Scientist: A proline on a helix of maspardin, our target from Pseudomonadota, lies against both helices of a 94-residue minibinder.

The target sequence is: MSNALIADRNRFAQYHPESRIRLGGHEWGLIEAGSEGPVLVLIPGTLGRADIFWQQIEALTDRARVLAVAYPAEGGVAQWADDIAQLLDERGIEQATLLGSSLGGYVVQYFAAIHPGRVDRMIAANTLHSVAEIRDRPPYSSDLDNGPIDELRAGFGNGLKAWAETHPDQADLVALLLAEVGGRIPESELRMRLKALKEGPELPALSLPRARVVTVEGDDDPLIPPPMRAAVRARLAPSVAYRFAWGGHFPYVVRPRLYTALLEEQLGLVADGADWGQGEVRVR

The starting binder is: GESFEELEEEFFPELRQYFEAIEVILKAYLELEKEEDDDDDDDDDDDDDDDDDDEDDKKYRRKRRELLLSEIEELIEELIKALREFLAKFAKNR

Computed backbone of the complex, before any changes:
Amino acid sequence: MSNALIADRNRFAQYHPESRIRLGGHEWGLIEAGSEGPVLVLIPGTLGRADIFWQQIEALTDRARVLAVAYPAEGGVAQWADDIAQLLDERGIEQATLLGSSLGGYVVQYFAAIHPGRVDRMIAANTLHSVAEIRDRPPYSSDLDNGPIDELRAGFGNGLKAWAETHPDQADLVALLLAEVGGRIPESELRMRLKALKEGPELPALSLPRARVVTVEGDDDPLIPPPMRAAVRARLAPSVAYRFAWGGHFPYVVRPRLYTALLEEQLGLVADGADWGQGEVRVR
Amino acid sequence: GESFEELEEEFFPELRQYFEAIEVILKAYLELEKEEDDDDDDDDDDDDDDDDDDEDDKKYRRKRRELLLSEIEELIEELIKALREFLAKFAKNR
Repeated sequence: MSNALIADRNRFAQYHPESRIRLGGHEWGLIEAGSEGPVLVLIPGTLGRADIFWQQIEALTDRARVLAVAYPAEGGVAQWADDIAQLLDERGIEQATLLGSSLGGYVVQYFAAIHPGRVDRMIAANTLHSVAEIRDRPPYSSDLDNGPIDELRAGFGNGLKAWAETHPDQADLVALLLAEVGGRIPESELRMRLKALKEGPELPALSLPRARVVTVEGDDDPLIPPPMRAAVRARLAPSVAYRFAWGGHFPYVVRPRLYTALLEEQLGLVADGADWGQGEVRVR
Repeated sequence: GESFEELEEEFFPELRQYFEAIEVILKAYLELEKEEDDDDDDDDDDDDDDDDDDEDDKKYRRKRRELLLSEIEELIEELIKALREFLAKFAKNR
């Protein structure tokens, strides 16, 4: 009956409530934690608010300045990249390491292309290289403006329940994500996240040195299949590609120590327990 | 018919993903070839003292080309596997 992930996330939210901030005329959610050390910006995918990263925020707040965001109900990938640059400006931050997962990985790739001077490291996680093929696939093929929200939410729910059937040890993750998509993410924000990716611009060429480019992927990710993962690596030529042998689409929730370890490495911090080893491709 | 419609709706999108990925990888591979050809075609008057950096770049480019080729091979193997699974499922439903 008890869900340890939901309980932990809720406890975190009591101490680090999401605030609102207006950037580029759009109302964003924001969690700020920590005050010194390297700066980390965490950008979620479709099925998470800023506190989906609670385990990374808790692990890093003593050694890093962490800003985790939740998307507004307006805008799109290009506008959001500029909004994030405004966040950095308003916080007096010249450069940050940015990690984006899924939709957030597309946003961070776009950000790094148009604001390369703001990027210490770009970490594109569990993400895609192009949106050209997604408009014709569910849920993106549906009427994202006016289609019934209950059908849209049910589509995500069905996929999550199918995942639980083959991964019973992740039932707590599925329940957490069902709560997110079932209402914790408001209808207007859920629609906008989907529209933003569907209508996302072609990613511009990246000018960052490869030493500042990092990818993260899951070998069992049901949403980012092998050809998309290979295309992301080929396009980005990352200096380090982290591959979770398991963890699905949400390794930061189900493999939090290992996820924190890759962040510690890329932030230049001493890792507290997990070790990804060496080399350009690291599998754990 | 119904069989063709199932192939078009279920497998063709997956097939396109593989071809798109192979195209991205091939473009990356060809860009590495162009960089190497441009370096080889430069004037010999550019002999300078940065040989160590030049060797590291050539070693990186060679290693990356090998990686890109191996990824194409893996994608082709995965595509063949996906096709077999689809055809087996399709035949089972018939």

How do they meet?

Colleague: All structures and binding effects here are computed, and would take experiments to confirm. That proline is target P227, touched by binder Q17, Y18 and A21 from helix 1 and L75 from helix 2. The target helix continues through A230, A231 and A234, a nonpolar patch with charged residues around it. Every residue numbered above 94 is the target's.

Scientist: With the starting design as the reference, what does R16L+Y18A do in helix 1?

Colleague: R16 has no stable partner, while Y18 rests on target P227. Predicted affinity falls. L16 only grazes E133, A18 hardly reaches P227, and binder L75 loses A230. Removing the ring from the proline is a plausible cause, though the two mutations aren't separated.

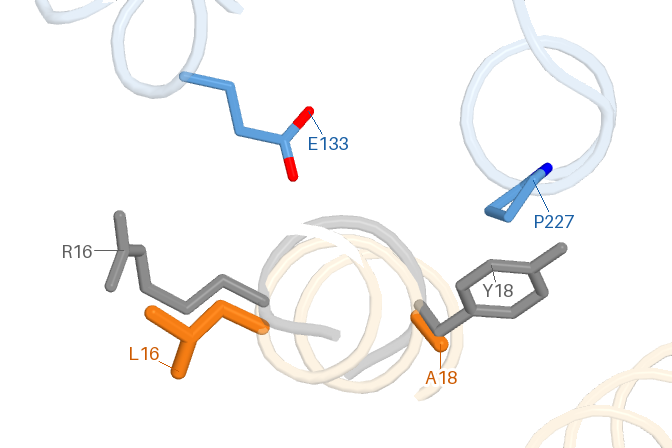
R16L+Y18A is shown near target E133 and P227, with old side chains gray, new ones orange and target residues blue. Each close-up shows one of several predicted models, with close polar atoms joined by dashes; only those that persist from model to model count as bonds in the text.

Scientist: And I25L, where the helix 1 isoleucine touches target A234?

Colleague: Predicted binding is much weaker. Leucine still touches A234, so the contacts don't explain it. The different branching may fit less well.

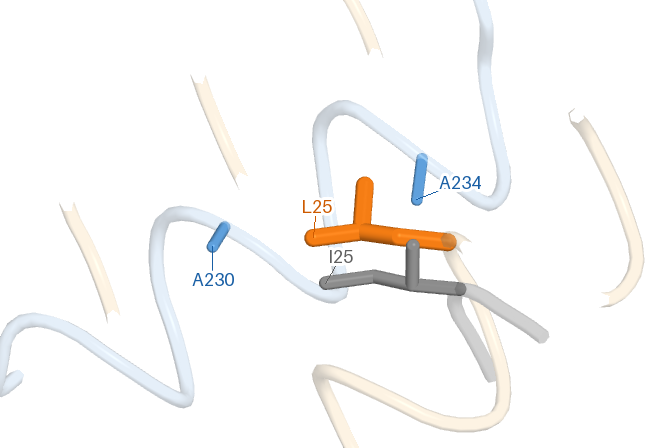
I25L is shown with target A230 and A234.

Scientist: Binder L68 meets the same alanine from helix 2. What about L68M?

Colleague: Predicted affinity falls sharply. Methionine makes no lasting contact, perhaps because its flexible chain settles less readily on this small patch than branched leucine does.

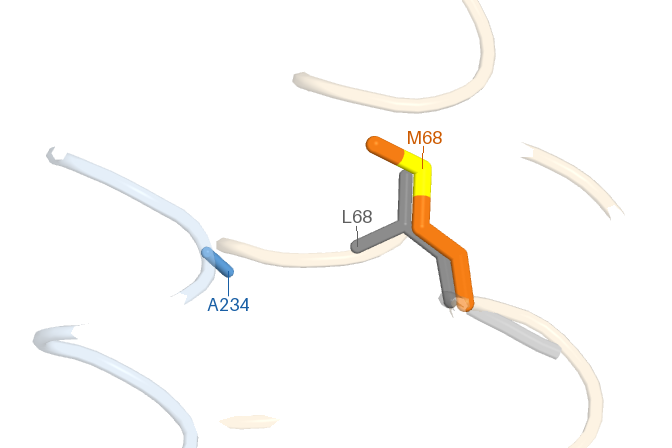
L68M appears beside target A234.

Scientist: The next step is E71S+L75F, also in helix 2.

Colleague: E71 forms a salt bridge with target R233, and L75 lies against P227 and A230. The pair is computed to be highly unfavorable, and the binder can't be placed reliably. Lost charge pairing, crowding by the ring, or both could be responsible.

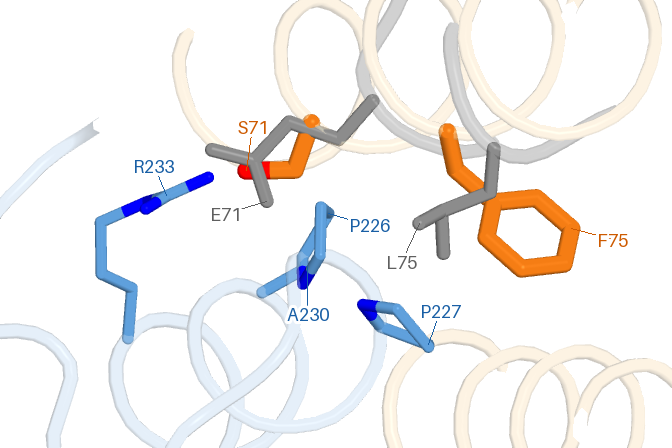
E71S+L75F is shown with target P226, P227, A230 and R233.

Scientist: In helix 1, E20 sits near the similarly charged target E133. What happens with E20K?

Colleague: Predicted binding is essentially unchanged, so the reference keeps E20. Lysine rests against E133 without a salt bridge. The original repulsion probably costs little.

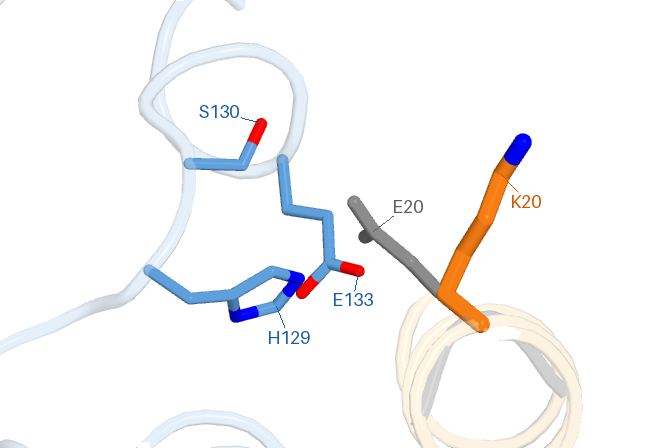
E20K appears with target H129, S130 and E133.

Scientist: How about A21S, where the binder's methyl group touches P227?

Colleague: The predicted effect is negative. Serine keeps that contact and adds a hydrogen bond to the proline's backbone, but the bond may not repay the cost of taking a hydroxyl out of water.

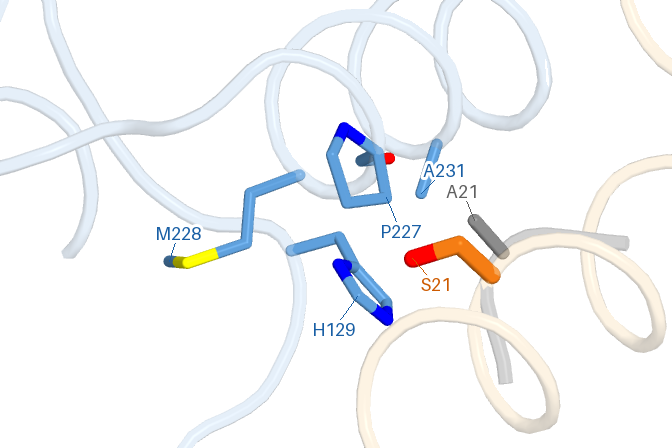
A21S is shown among target H129, P227, M228 and A231.

Scientist: And A21I+L68F, at the binder residues touching P227 and A234 respectively?

Colleague: Predicted binding is weaker. I21 reaches P227 and A231, and F68 touches A234, but the binder shifts. Its Q17 gains a hydrogen bond to E133, and its K63 pairs with E280 while nearing the positive R210. Meanwhile V24 loses A231, and Y60 loses its hydrogen bond and packing with R210. Extra bulk at either position may displace the helices.

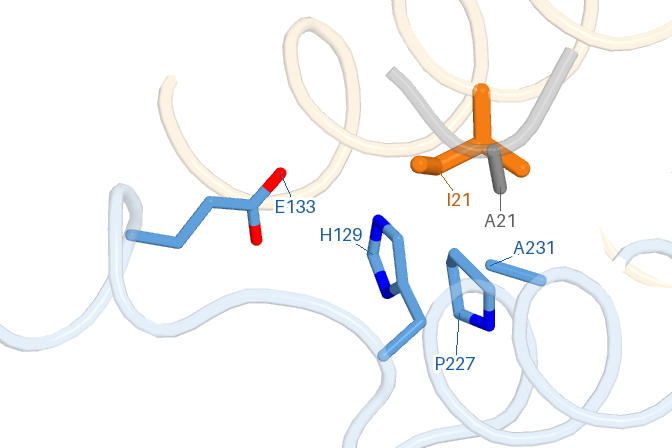
A21I is shown with target H129, E133, P227 and A231.

Scientist: What does R16I+A28L do in helix 1?

Colleague: R16 lacks a regular partner, and A28 just brushes target A234. Predicted affinity falls. I16 stays unengaged, while L28 sits against A234. Binder I25 gains A230, but Q17 loses P227 and V24 loses A231. Leucine may nudge the helix, though this step can't assign the blame.

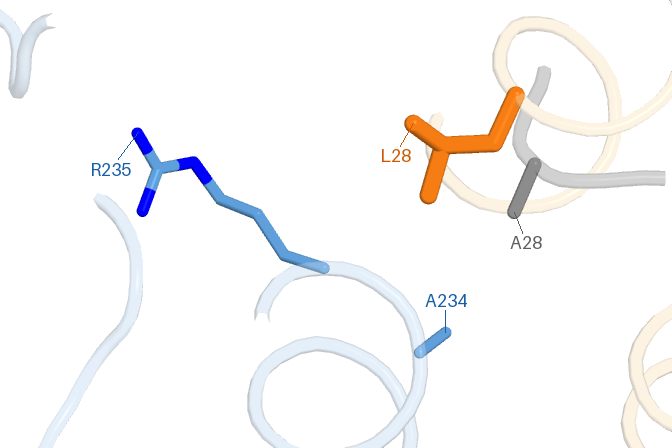
A28L appears beside target A234 and R235.

Scientist: In helix 2, R64 hydrogen-bonds to the backbone of target A234 and touches A237. What about R64F?

Colleague: It is computed to be unfavorable. Phenylalanine keeps the A237 contact but cannot donate the hydrogen bond, which likely matters in this reference.

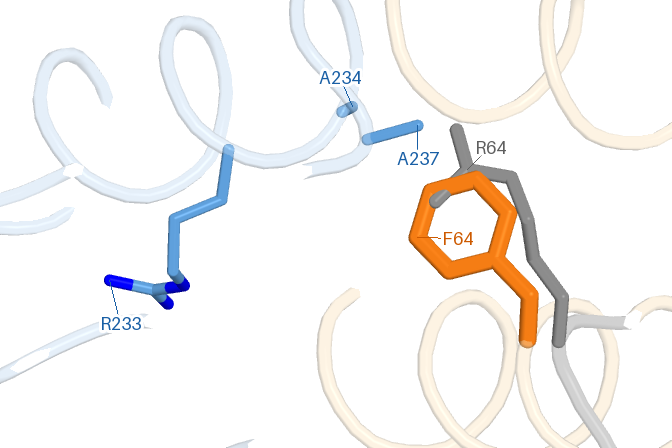
R64F is shown with target R233, A234 and A237.

Scientist: Then comes V24M+K63R, one mutation in each helix.

Colleague: V24 touches target A231 and R235, while K63 has no consistent contact. Predicted affinity rises, and this becomes the reference. M24 keeps valine's partners and extends to H129, and R63 forms a salt bridge with E280. Elsewhere, binder L67 gains V281, L75 gains P226, and E74 pairs with R243, although I25 leaves A234 and R64 loses its hydrogen bond. Methionine's reach or the new charge pairs could explain the gain; this step alone can't say which.

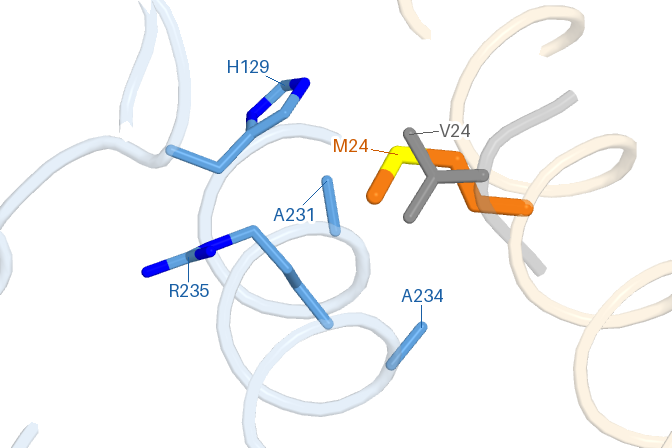
V24M is shown with target H129, A231, A234 and R235.

Scientist: From there, what does Y18P+E74D do?

Colleague: Binder Y18 rests on P227, and E74 has that bridge to R243. The predicted effect is strongly negative, with no trustworthy bound arrangement. Proline may distort helix 1, and the shorter aspartate may fall short of R243, but their shares are unknown.

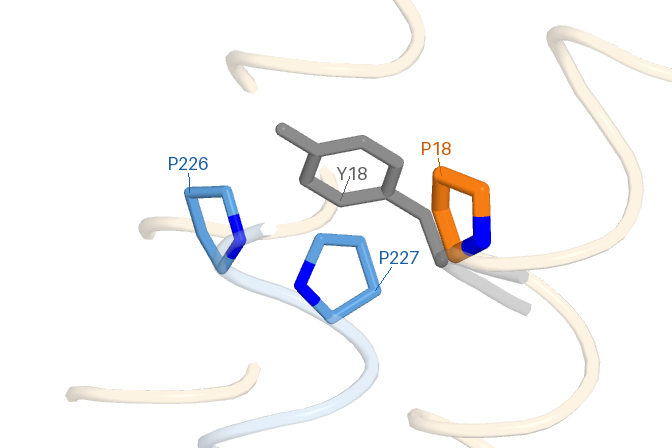
Y18P appears near target P226 and P227.

Scientist: And D38E, at a helix 1 position with no stable target contact?

Colleague: The predicted effect is neutral, and D38 stays. Glutamate finds no partner either, presumably because it lies too far from the target.

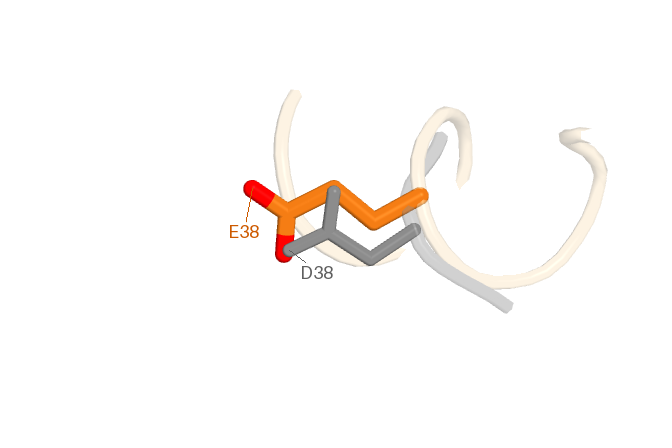
D38E is shown with no target residue near enough to draw.

Scientist: What about E74R, at the helix 2 partner of target R243?

Colleague: Predicted binding is weaker. The salt bridge gives way to a positive charge near both R233 and R243, and binder L75 loses P226. Repulsion from this basic patch is the likely reason.

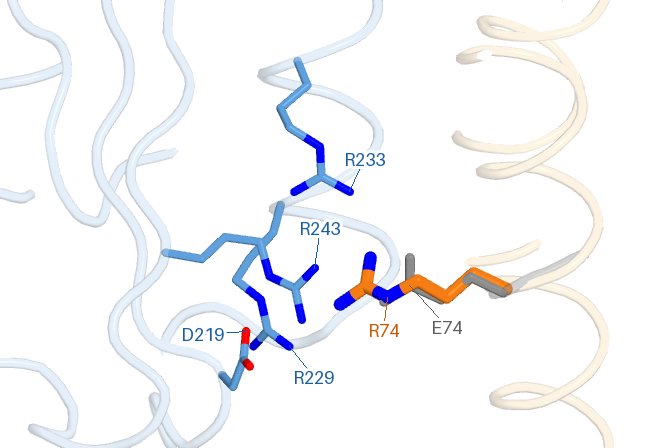
E74R is shown among target D219, R229, R233 and R243.

Scientist: Binder A28 only skims A234. How does A28F fare?

Colleague: Predicted affinity falls, even though the ring lies against A234 and R235 and binder R64 regains its backbone hydrogen bond. The contacts don't account for that. Together with the step containing A28L, it suggests bulk is unwelcome here.

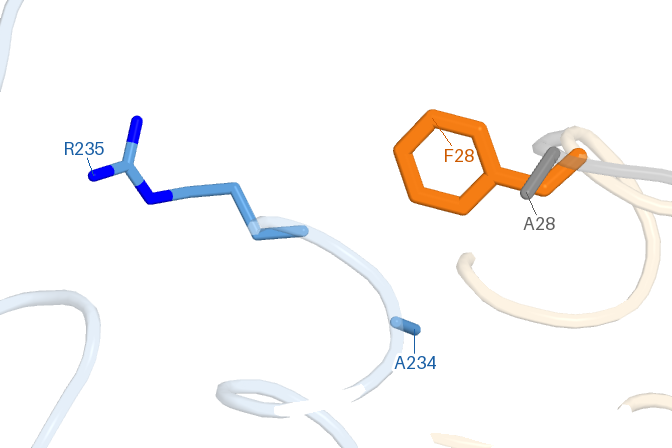
A28F appears beside target A234 and R235.

Scientist: What of R63K, which restores lysine where the binder's arginine pairs with E280?

Colleague: Predicted affinity holds about level, and the reference keeps R63. Lysine has no lasting contact, and binder R64 now sits near the positive R210. Since this variant is simply the start plus V24M, methionine probably supplies most of the earlier gain.

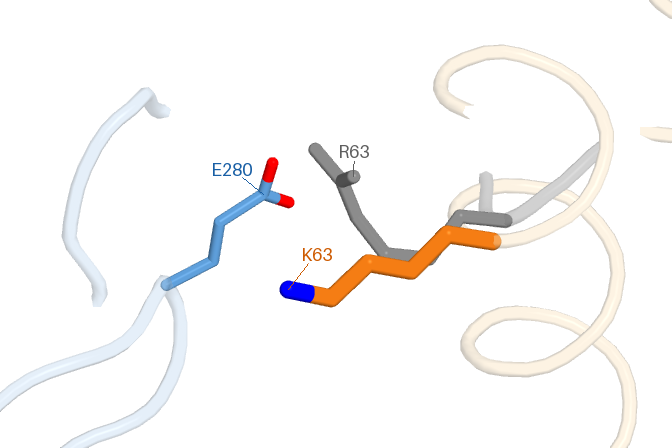
R63K is shown with target E280.

Scientist: And A21D, back at the alanine touching target P227?

Colleague: Predicted binding is far weaker, and no dependable placement emerges. Burying a charge against proline is probably costly. Serine, isoleucine and aspartate are all larger than alanine, so limited room could contribute in each case.

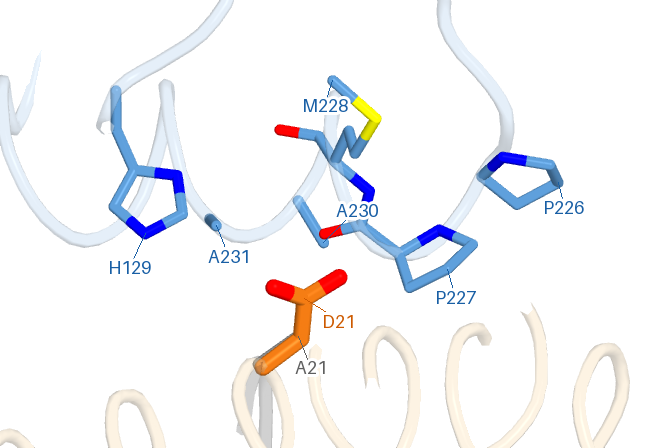
A21D is laid onto the earlier design's pose, with target H129, P226, P227, M228, A230 and A231.

Scientist: Early in helix 1, P13 makes only glancing contact with target R137. What does P13W do?

Colleague: The predicted effect is positive, and the mutation joins the reference. Tryptophan hydrogen-bonds to the backbone of E133 and lies against R137, P225 and M228, while binder E20 is no longer close to E133's charge. The broad ring likely bridges the target's loops and helix. Removing proline may also steady the binder's own helix.

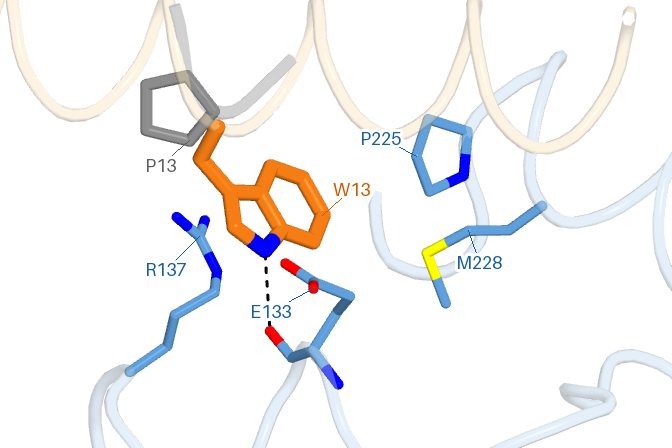
P13W is shown with target E133, R137, P225 and M228.

Scientist: Which design comes out best overall?

Colleague: The one carrying P13W+V24M+K63R. Its predicted binding is much stronger than the start's, and its interface is modelled with confidence.

Its sequence is: GESFEELEEEFFWELRQYFEAIEMILKAYLELEKEEDDDDDDDDDDDDDDDDDDEDDKKYRRRRRELLLSEIEELIEELIKALREFLAKFAKNR

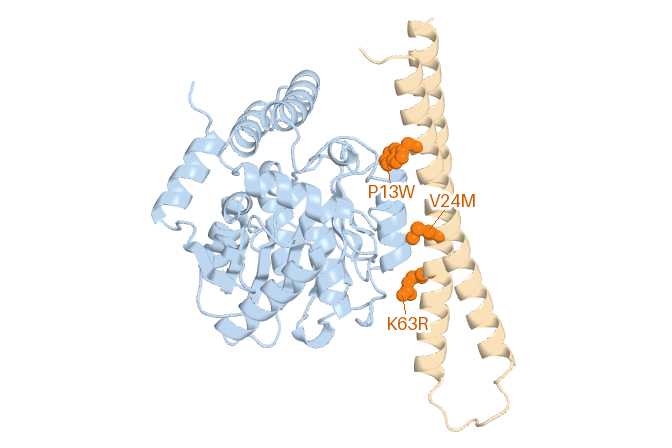
The whole final complex is shown with the target pale blue, the binder pale orange and the side chains of P13W+V24M+K63R as orange spheres.

Scientist: So what does this target want from a binder?

Colleague: The predictions favor a close, largely nonpolar fit around target P227: a small alanine at binder position 21, flanked by Y18 and L75, although those two are changed only in paired mutations. Larger side chains are favored where they reach more surface, with tryptophan at 13 against R137, P225 and M228, and methionine at 24 against H129, A231 and R235.

Around that core, the final model pairs binder E71 with R233, E74 with R243, E10 with R137 and R16 with E133. The bridge from R63 to E280 appears dispensable.

The predictions disfavor polarity or charge at 21, a positive charge at 74, a ring in place of R64, and probably bulk at 21 or 28 and proline at 18. Even conservative replacements of I25 and L68 carry a large computed cost in the starting design. Across this alanine-rich patch, fit seems to matter more than simply adding contacts.